Client: A phenylalanine sits on a strand at the site I want to bind, on a CRISPR-associated protein from Bacillota, possibly just one domain of it.

The target sequence is: MSENIFINFSNHPSNRWSNEQKKAALNYGEIIDIPFPSVDSNGDESYIKETGNKMIERIMSYHPKAVLCQGEFTLAYYIISALMRNEIIVLAACSNRNVKEDGNKKIVEFNFVRFRSYIA

My starting minibinder, 72 residues long, is: GVMMLIFIFPPNLDDERIVEAEMEEAAREYRAKILAADPGSDPVVFVTGVEVEDTGKHIIVYVDYDYIDLNQ

This is the structural model for those sequences.
């Protein structure tokens, strides 16, 4: 039984994260990547509920300490709300946007700052 | 003209939306350059091509812009 687990519930695998973001997640626990599902634009609220309930069950089976949740807004909101009702810490990644321009090139860098908890 | 948008992640919540926002900002910058060269113009900028390259650490978006002048 794992004692502390951080779930990365997003489409950005943790092996591509900065060292700073990995360190921040490791403070919560071992990082497990669960890809955020594709959300059918034609799906109605029943579709969101059904999809969300499946993902909530999967996430909660790990008994996570914290969940980073990033994805399509309507599904993400449903899942965040349910996880928070179950007293799970739910996070978003905060980044600074830095831009450098050189001729016809625009370099946009997103530097991780912190995780921030969703609040109710 | 061609603009190369280079994104250095960790990726945010919605990479597609972030890329779209940066393309819109670059389009506004392109329009501003047209206006600076011809203050009597009313340019409408549009995208004629988009190409995306994912190198693992970077996402590179090549955007080709053109415009029409509504005052012509």

Consultant: That is the target's F110. The binder's first strand pairs with the target from N104 to F110, with its first helix lying alongside. All structures and binding outcomes here are computed predictions, not measurements. Each variant swaps binder residues in the template, the best design so far.

Client: I'm worried I8L, N12L and E22A might wreck binding. Should I be?

Consultant: Yes, binding is predicted to worsen. Strand residue I8 rests against target I107 and E109, while loop residue N12 only grazes the target. Alanine cannot keep helix residue E22's salt bridges to target R97 and K106, but no reliable pose emerges to confirm a cause.

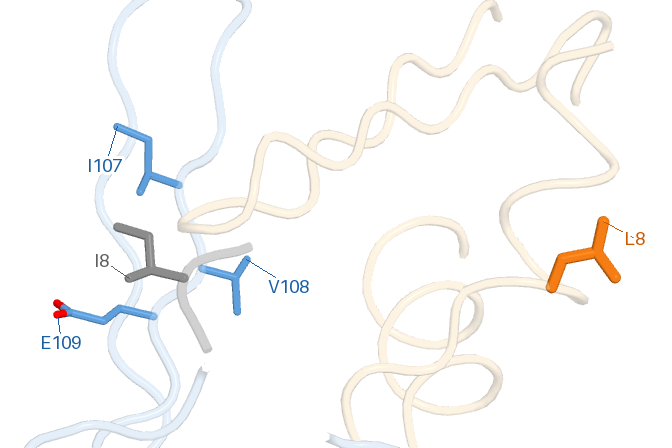
I8L overlaid on the template's pose near I107, V108 and E109, with the old side chain gray, the new orange and target residues blue. Only one of the repeated predictions is pictured each time, with dashes for its possible hydrogen bonds; the text follows the consensus of the predictions, so the two can differ.

Client: Would V2R, M4Y and E22F be a step backward?

Consultant: Yes, predicted binding weakens. V2 brushes target N104, and M4 pairs backbones with the target strand beside K105. The variant's placement is uncertain, though adding arginine while removing an acid may suit this lysine-rich stretch poorly.

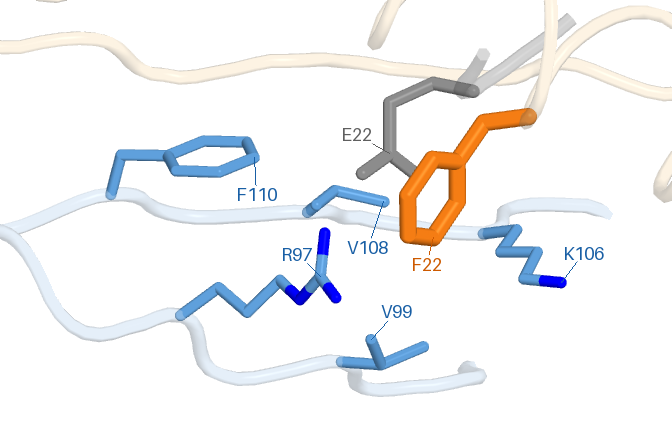
E22F near target R97, K106, V108 and F110.

Client: How does M4D with E22Q compare with the template?

Consultant: It falls short in predicted affinity. Aspartate shortens the side chain lying against target K105, and glutamine keeps E22's shape without its charge. Either could matter, and the new contacts are unresolved.

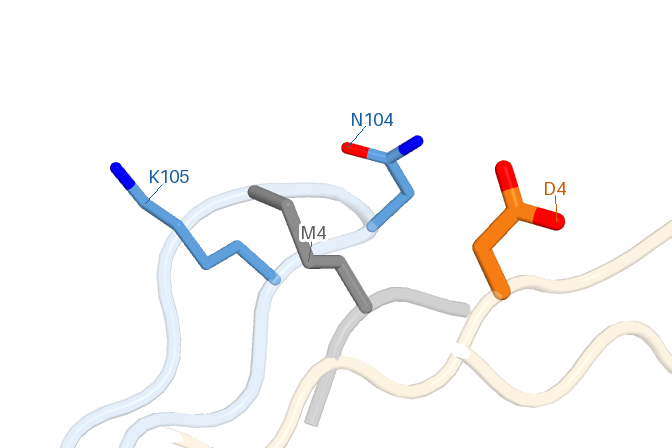
M4D overlaid on the template's pose near target N104 and K105.

Client: Choose one label for P10L with E22Y: beneficial, detrimental or neutral.

Consultant: Detrimental, as modelled. Loop residue P10 only skims target F110. Leucine may loosen that loop, and tyrosine cannot form E22's salt bridges, but the variant has no dependable pose.

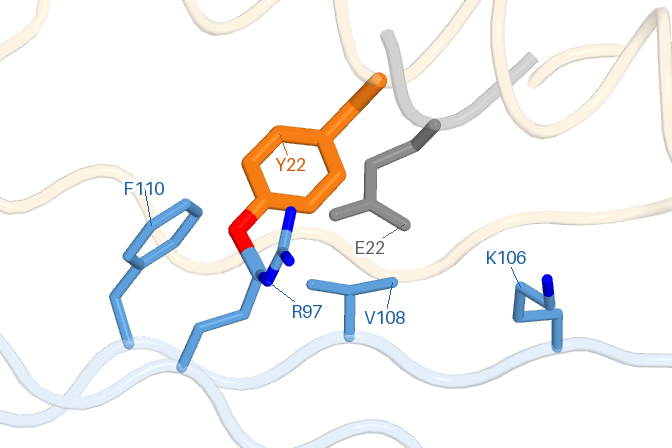
E22Y near target R97, K106, V108 and F110.

Client: Does F9I with P11I improve or worsen binding?

Consultant: Neither; the prediction looks neutral, so the template stays. F9 leans on target F110, and P11 grazes target H12. Both positions remain nonpolar, but without a trustworthy pose, contacts cannot explain the tie.

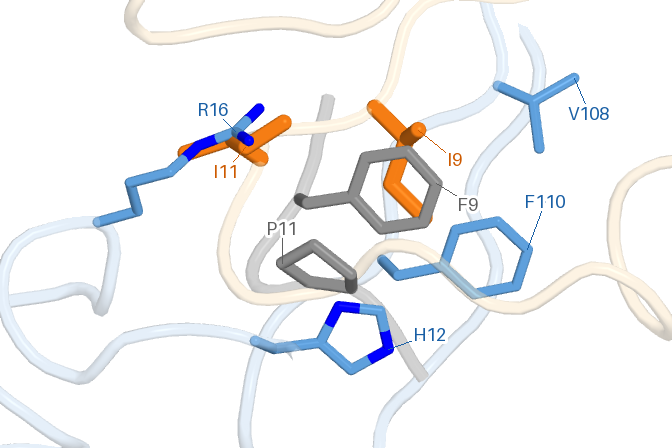
F9I and P11I overlaid on the template's pose near target H12, R16 and F110.

Client: Should I worry about M3E with L5Y?

Consultant: Yes, binding is expected to weaken. M3 and L5, on the first strand, lie against target N104 and K106 respectively. A charge or a bulky ring may fit less well there, though the new arrangement is unclear.

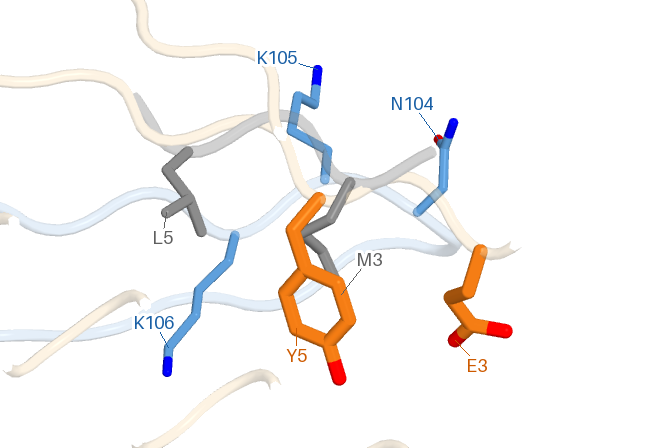
M3E and L5Y overlaid on the template's pose near target N104, K105 and K106.

Client: Would I8L, D15L and I18G set the binder back?

Consultant: Yes, modelled binding worsens. D15 has no lasting target contact, but I18 covers target F110. Glycine removes that side chain and may destabilize the helix, while leucine changes the branching at position 8. No firm pose separates these possibilities.

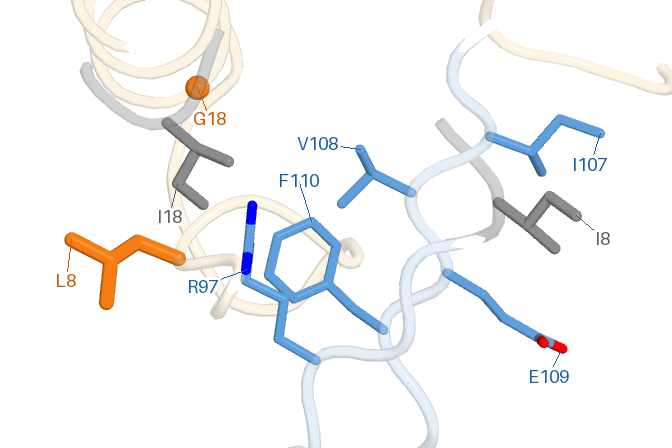
I8L and I18G overlaid on the template's pose near target I107, E109 and F110.

Client: How does L5D with D14F measure up?

Consultant: It outperforms the template in predicted binding, so both swaps carry forward. D5 still lies against target K106 and adds a salt bridge to it, while binder M4 and I8 lose some packing. Position 14 has no steady contact before or after. The charge pairing may help, but neither swap is tested alone.

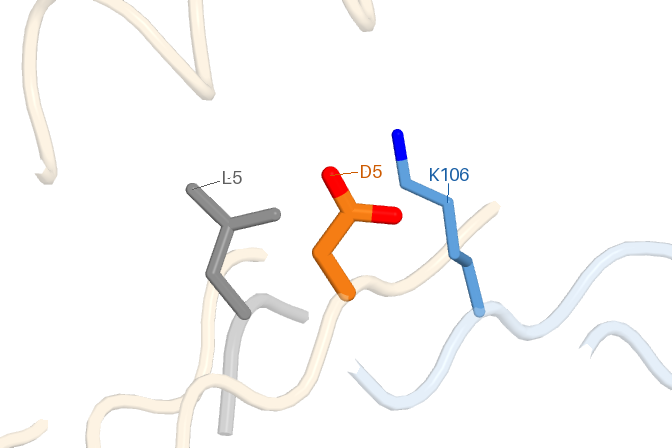
L5D beside target K106.

Client: Is I8Y with E22Y beneficial, detrimental or neutral?

Consultant: Strongly detrimental, by prediction. In this template, I8 rests on target E109, while E22 bridges to target R97 and touches F110. Tyrosines may crowd the strand and forfeit the bridge, though the variant cannot be placed reliably.

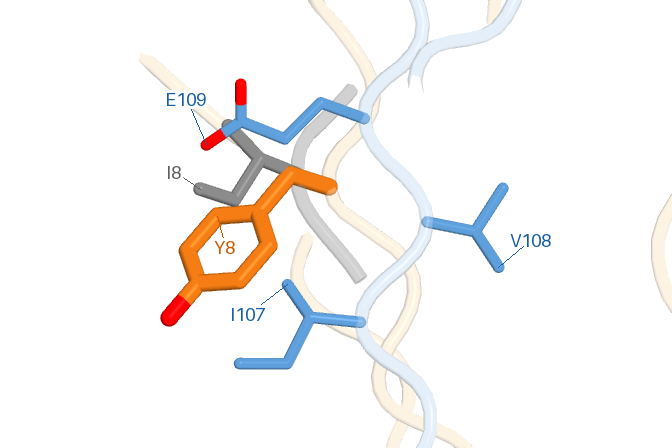
I8Y near target I107, V108 and E109.

Client: Do F9R, N12Y and K57E improve or worsen binding?

Consultant: They are predicted to worsen it. The strand pairing slips by one residue: D5 takes over M4's backbone bonds, and R9 bonds to the backbone of target V108 and F110, replacing F9's packing. Y12 still touches target H12 but loses N12's hydrogen bonds to target Q21 and Q70. K57E removes a like-charge encounter with target K22, apparently too little to compensate.

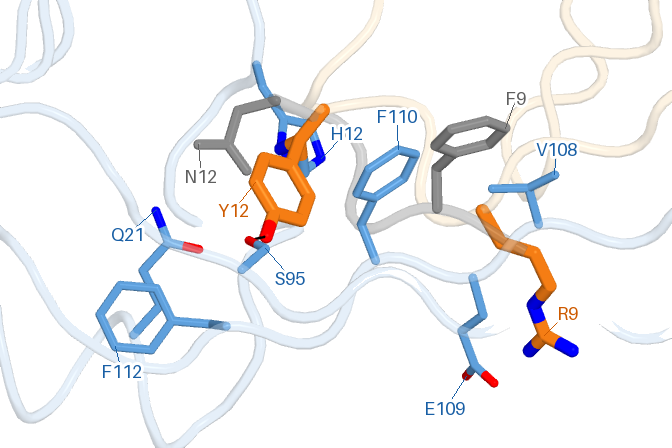
F9R and N12Y near target H12, Q21, V108 and F110.

Client: Could I8N with P11L wreck binding?

Consultant: Yes, predicted binding drops sharply. P11 now rests on target R16, and its backbone bonds to target H12. Leucine may unsettle that loop, and asparagine favors strands less than isoleucine does. The new contacts are uncertain.

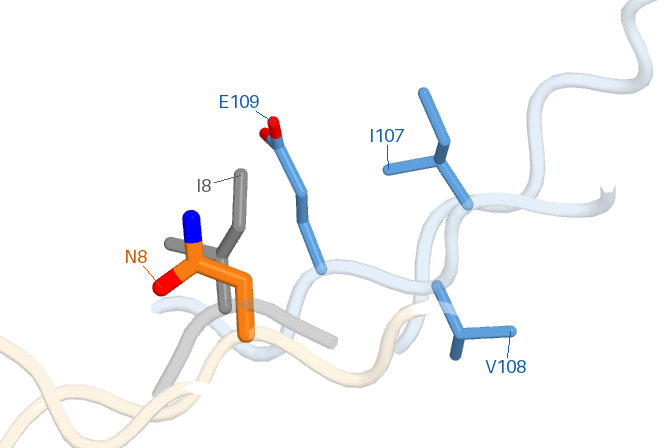
I8N near target I107, V108 and E109.

Client: Would I8E with N12H be a step backward?

Consultant: Yes, a large one in computed binding. Glutamate could repel target E109, and histidine may not reproduce N12's hydrogen bonds to target Q21 and Q70. Both are inferences, as no convincing pose emerges.

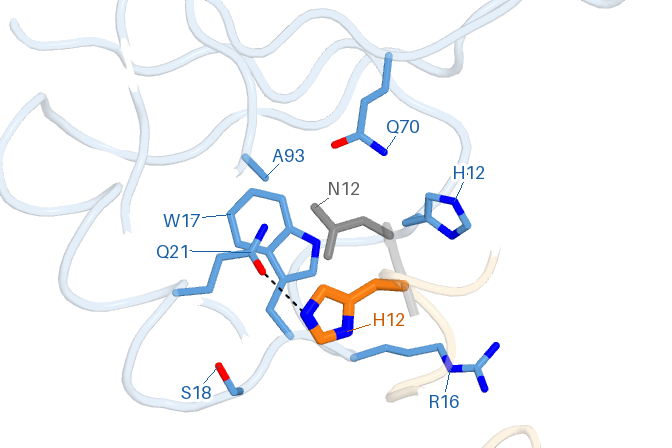
Binder swap N12H near target H12, W17, Q21 and Q70.

Client: How does the variant with V2G, D5L and F7L compare?

Consultant: It beats the template in predicted affinity and replaces it. G2 still grazes target N104, and L7 rests on target V108 as F7 did. Restored L5 keeps its packing on target K106 but gives up the salt bridge, while binder E25 gains bridges to target R97 and K106. The helix may be taking over the charge pairing.

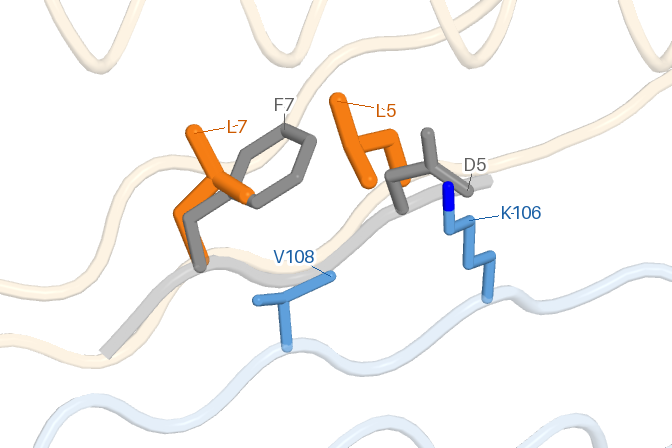
D5L and F7L beside target K106 and V108.

Client: Which label fits L5M, F9N and L13A: beneficial, detrimental or neutral?

Consultant: Detrimental, by a wide predicted margin. M5 keeps contact with target K106, but N9 hardly reaches target F110, and A13 loses L13's packing on target S95. Binder P11 trades target H12 and R16 for F110, and N12 loses its bond to target Q21. Less nonpolar bulk probably leaves the loop poorly anchored.

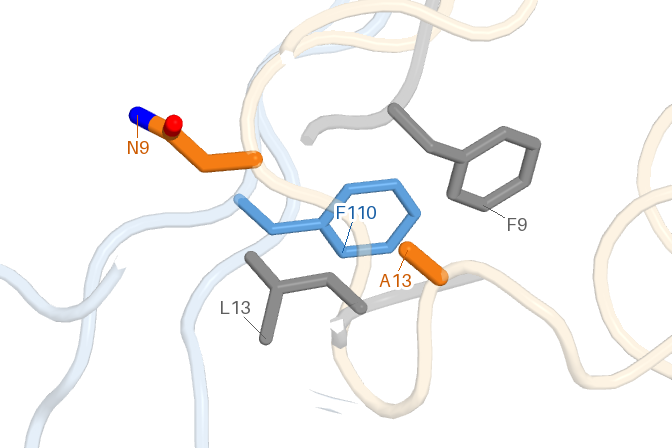
F9N and L13A with target F110, the old binder overlaid on the new pose.

Client: Does N12G with E29D improve or worsen binding?

Consultant: It greatly improves predicted binding, and both swaps are kept. G12 gives up hydrogen bonds to target Q21 and Q70, but binder L13 moves from target S95 to F112, and binder F14 gains packing and a backbone bond with target H12. D29, like E29, bridges to target K106 near the like-charged E101. Glycine may let the loop settle, though its effect is not isolated.

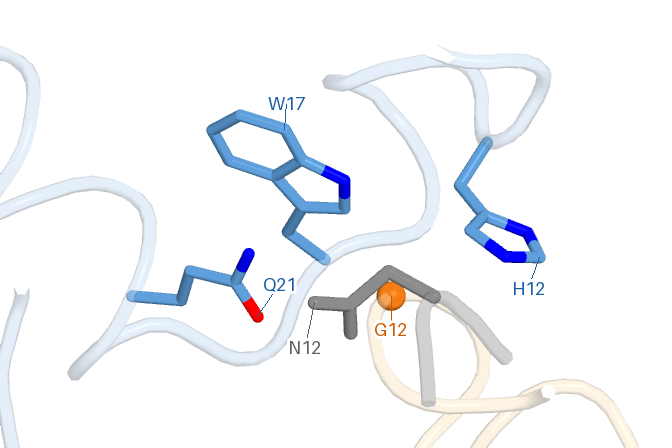
N12G near target H12, W17 and Q21.

Client: Should I be concerned about I8V, I18M and E22I?

Consultant: Yes, binding is predicted to decline. V8 and M18 retain the old contacts. I22 touches target R97 and F110 but cannot form a salt bridge, and binder E25 loses its bridge to target K106. Lost charge pairing is a plausible cause.

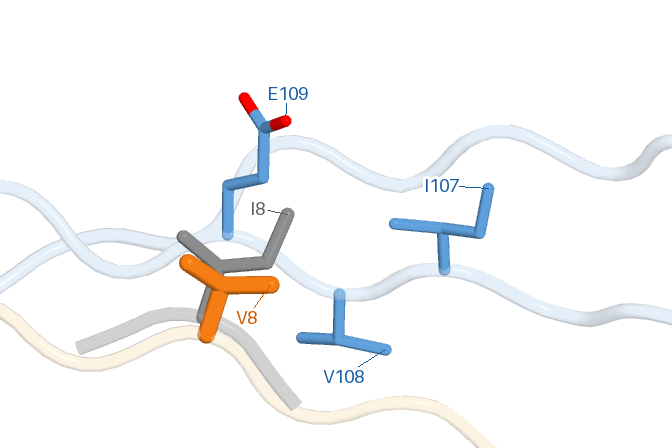
I8V near target I107, V108 and E109.

Client: Which design is best overall?

Consultant: The one carrying V2G, F7L, N12G, D14F and E29D. It is predicted to bind far better than the start, with a confidently modelled interface.

Its sequence is: GGMMLILIFPPGLFDERIVEAEMEEAARDYRAKILAADPGSDPVVFVTGVEVEDTGKHIIVYVDYDYIDLNQ

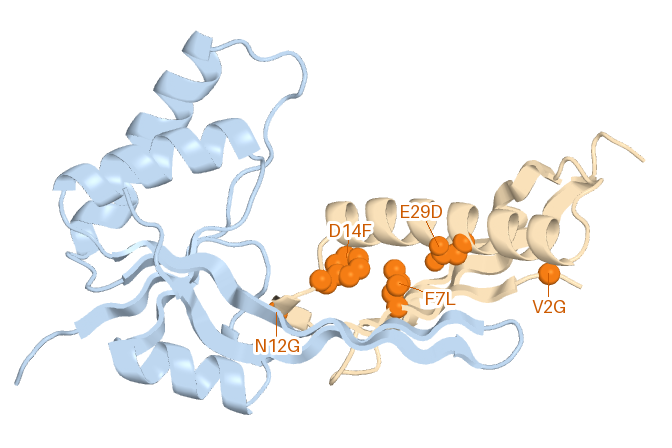
The final complex, target pale blue and binder pale orange, with side chains that differ from the start as orange spheres.

Client: So what does this target want from a binder?

Consultant: The predictions favor a strand whose positions 4, 6 and 8 pair backbones with target N104, K106, V108 and F110. Nonpolar side chains support it: binder L5 on K106, L7 on V108, and F9, P10 and I18 around F110.

In the binder's loop, they favor P11, glycine at 12, and bulky nonpolar L13 and F14 against target F112 and H12. Along the helix, acidic E22, E25 and D29 complement target R97 and K106, while binder K33 pairs with target E101. Binder D54 adds a bridge to target R16.

They argue against replacing I8, removing E22's charge or making position 9 polar. Every such variant fares worse, although each also carries other swaps.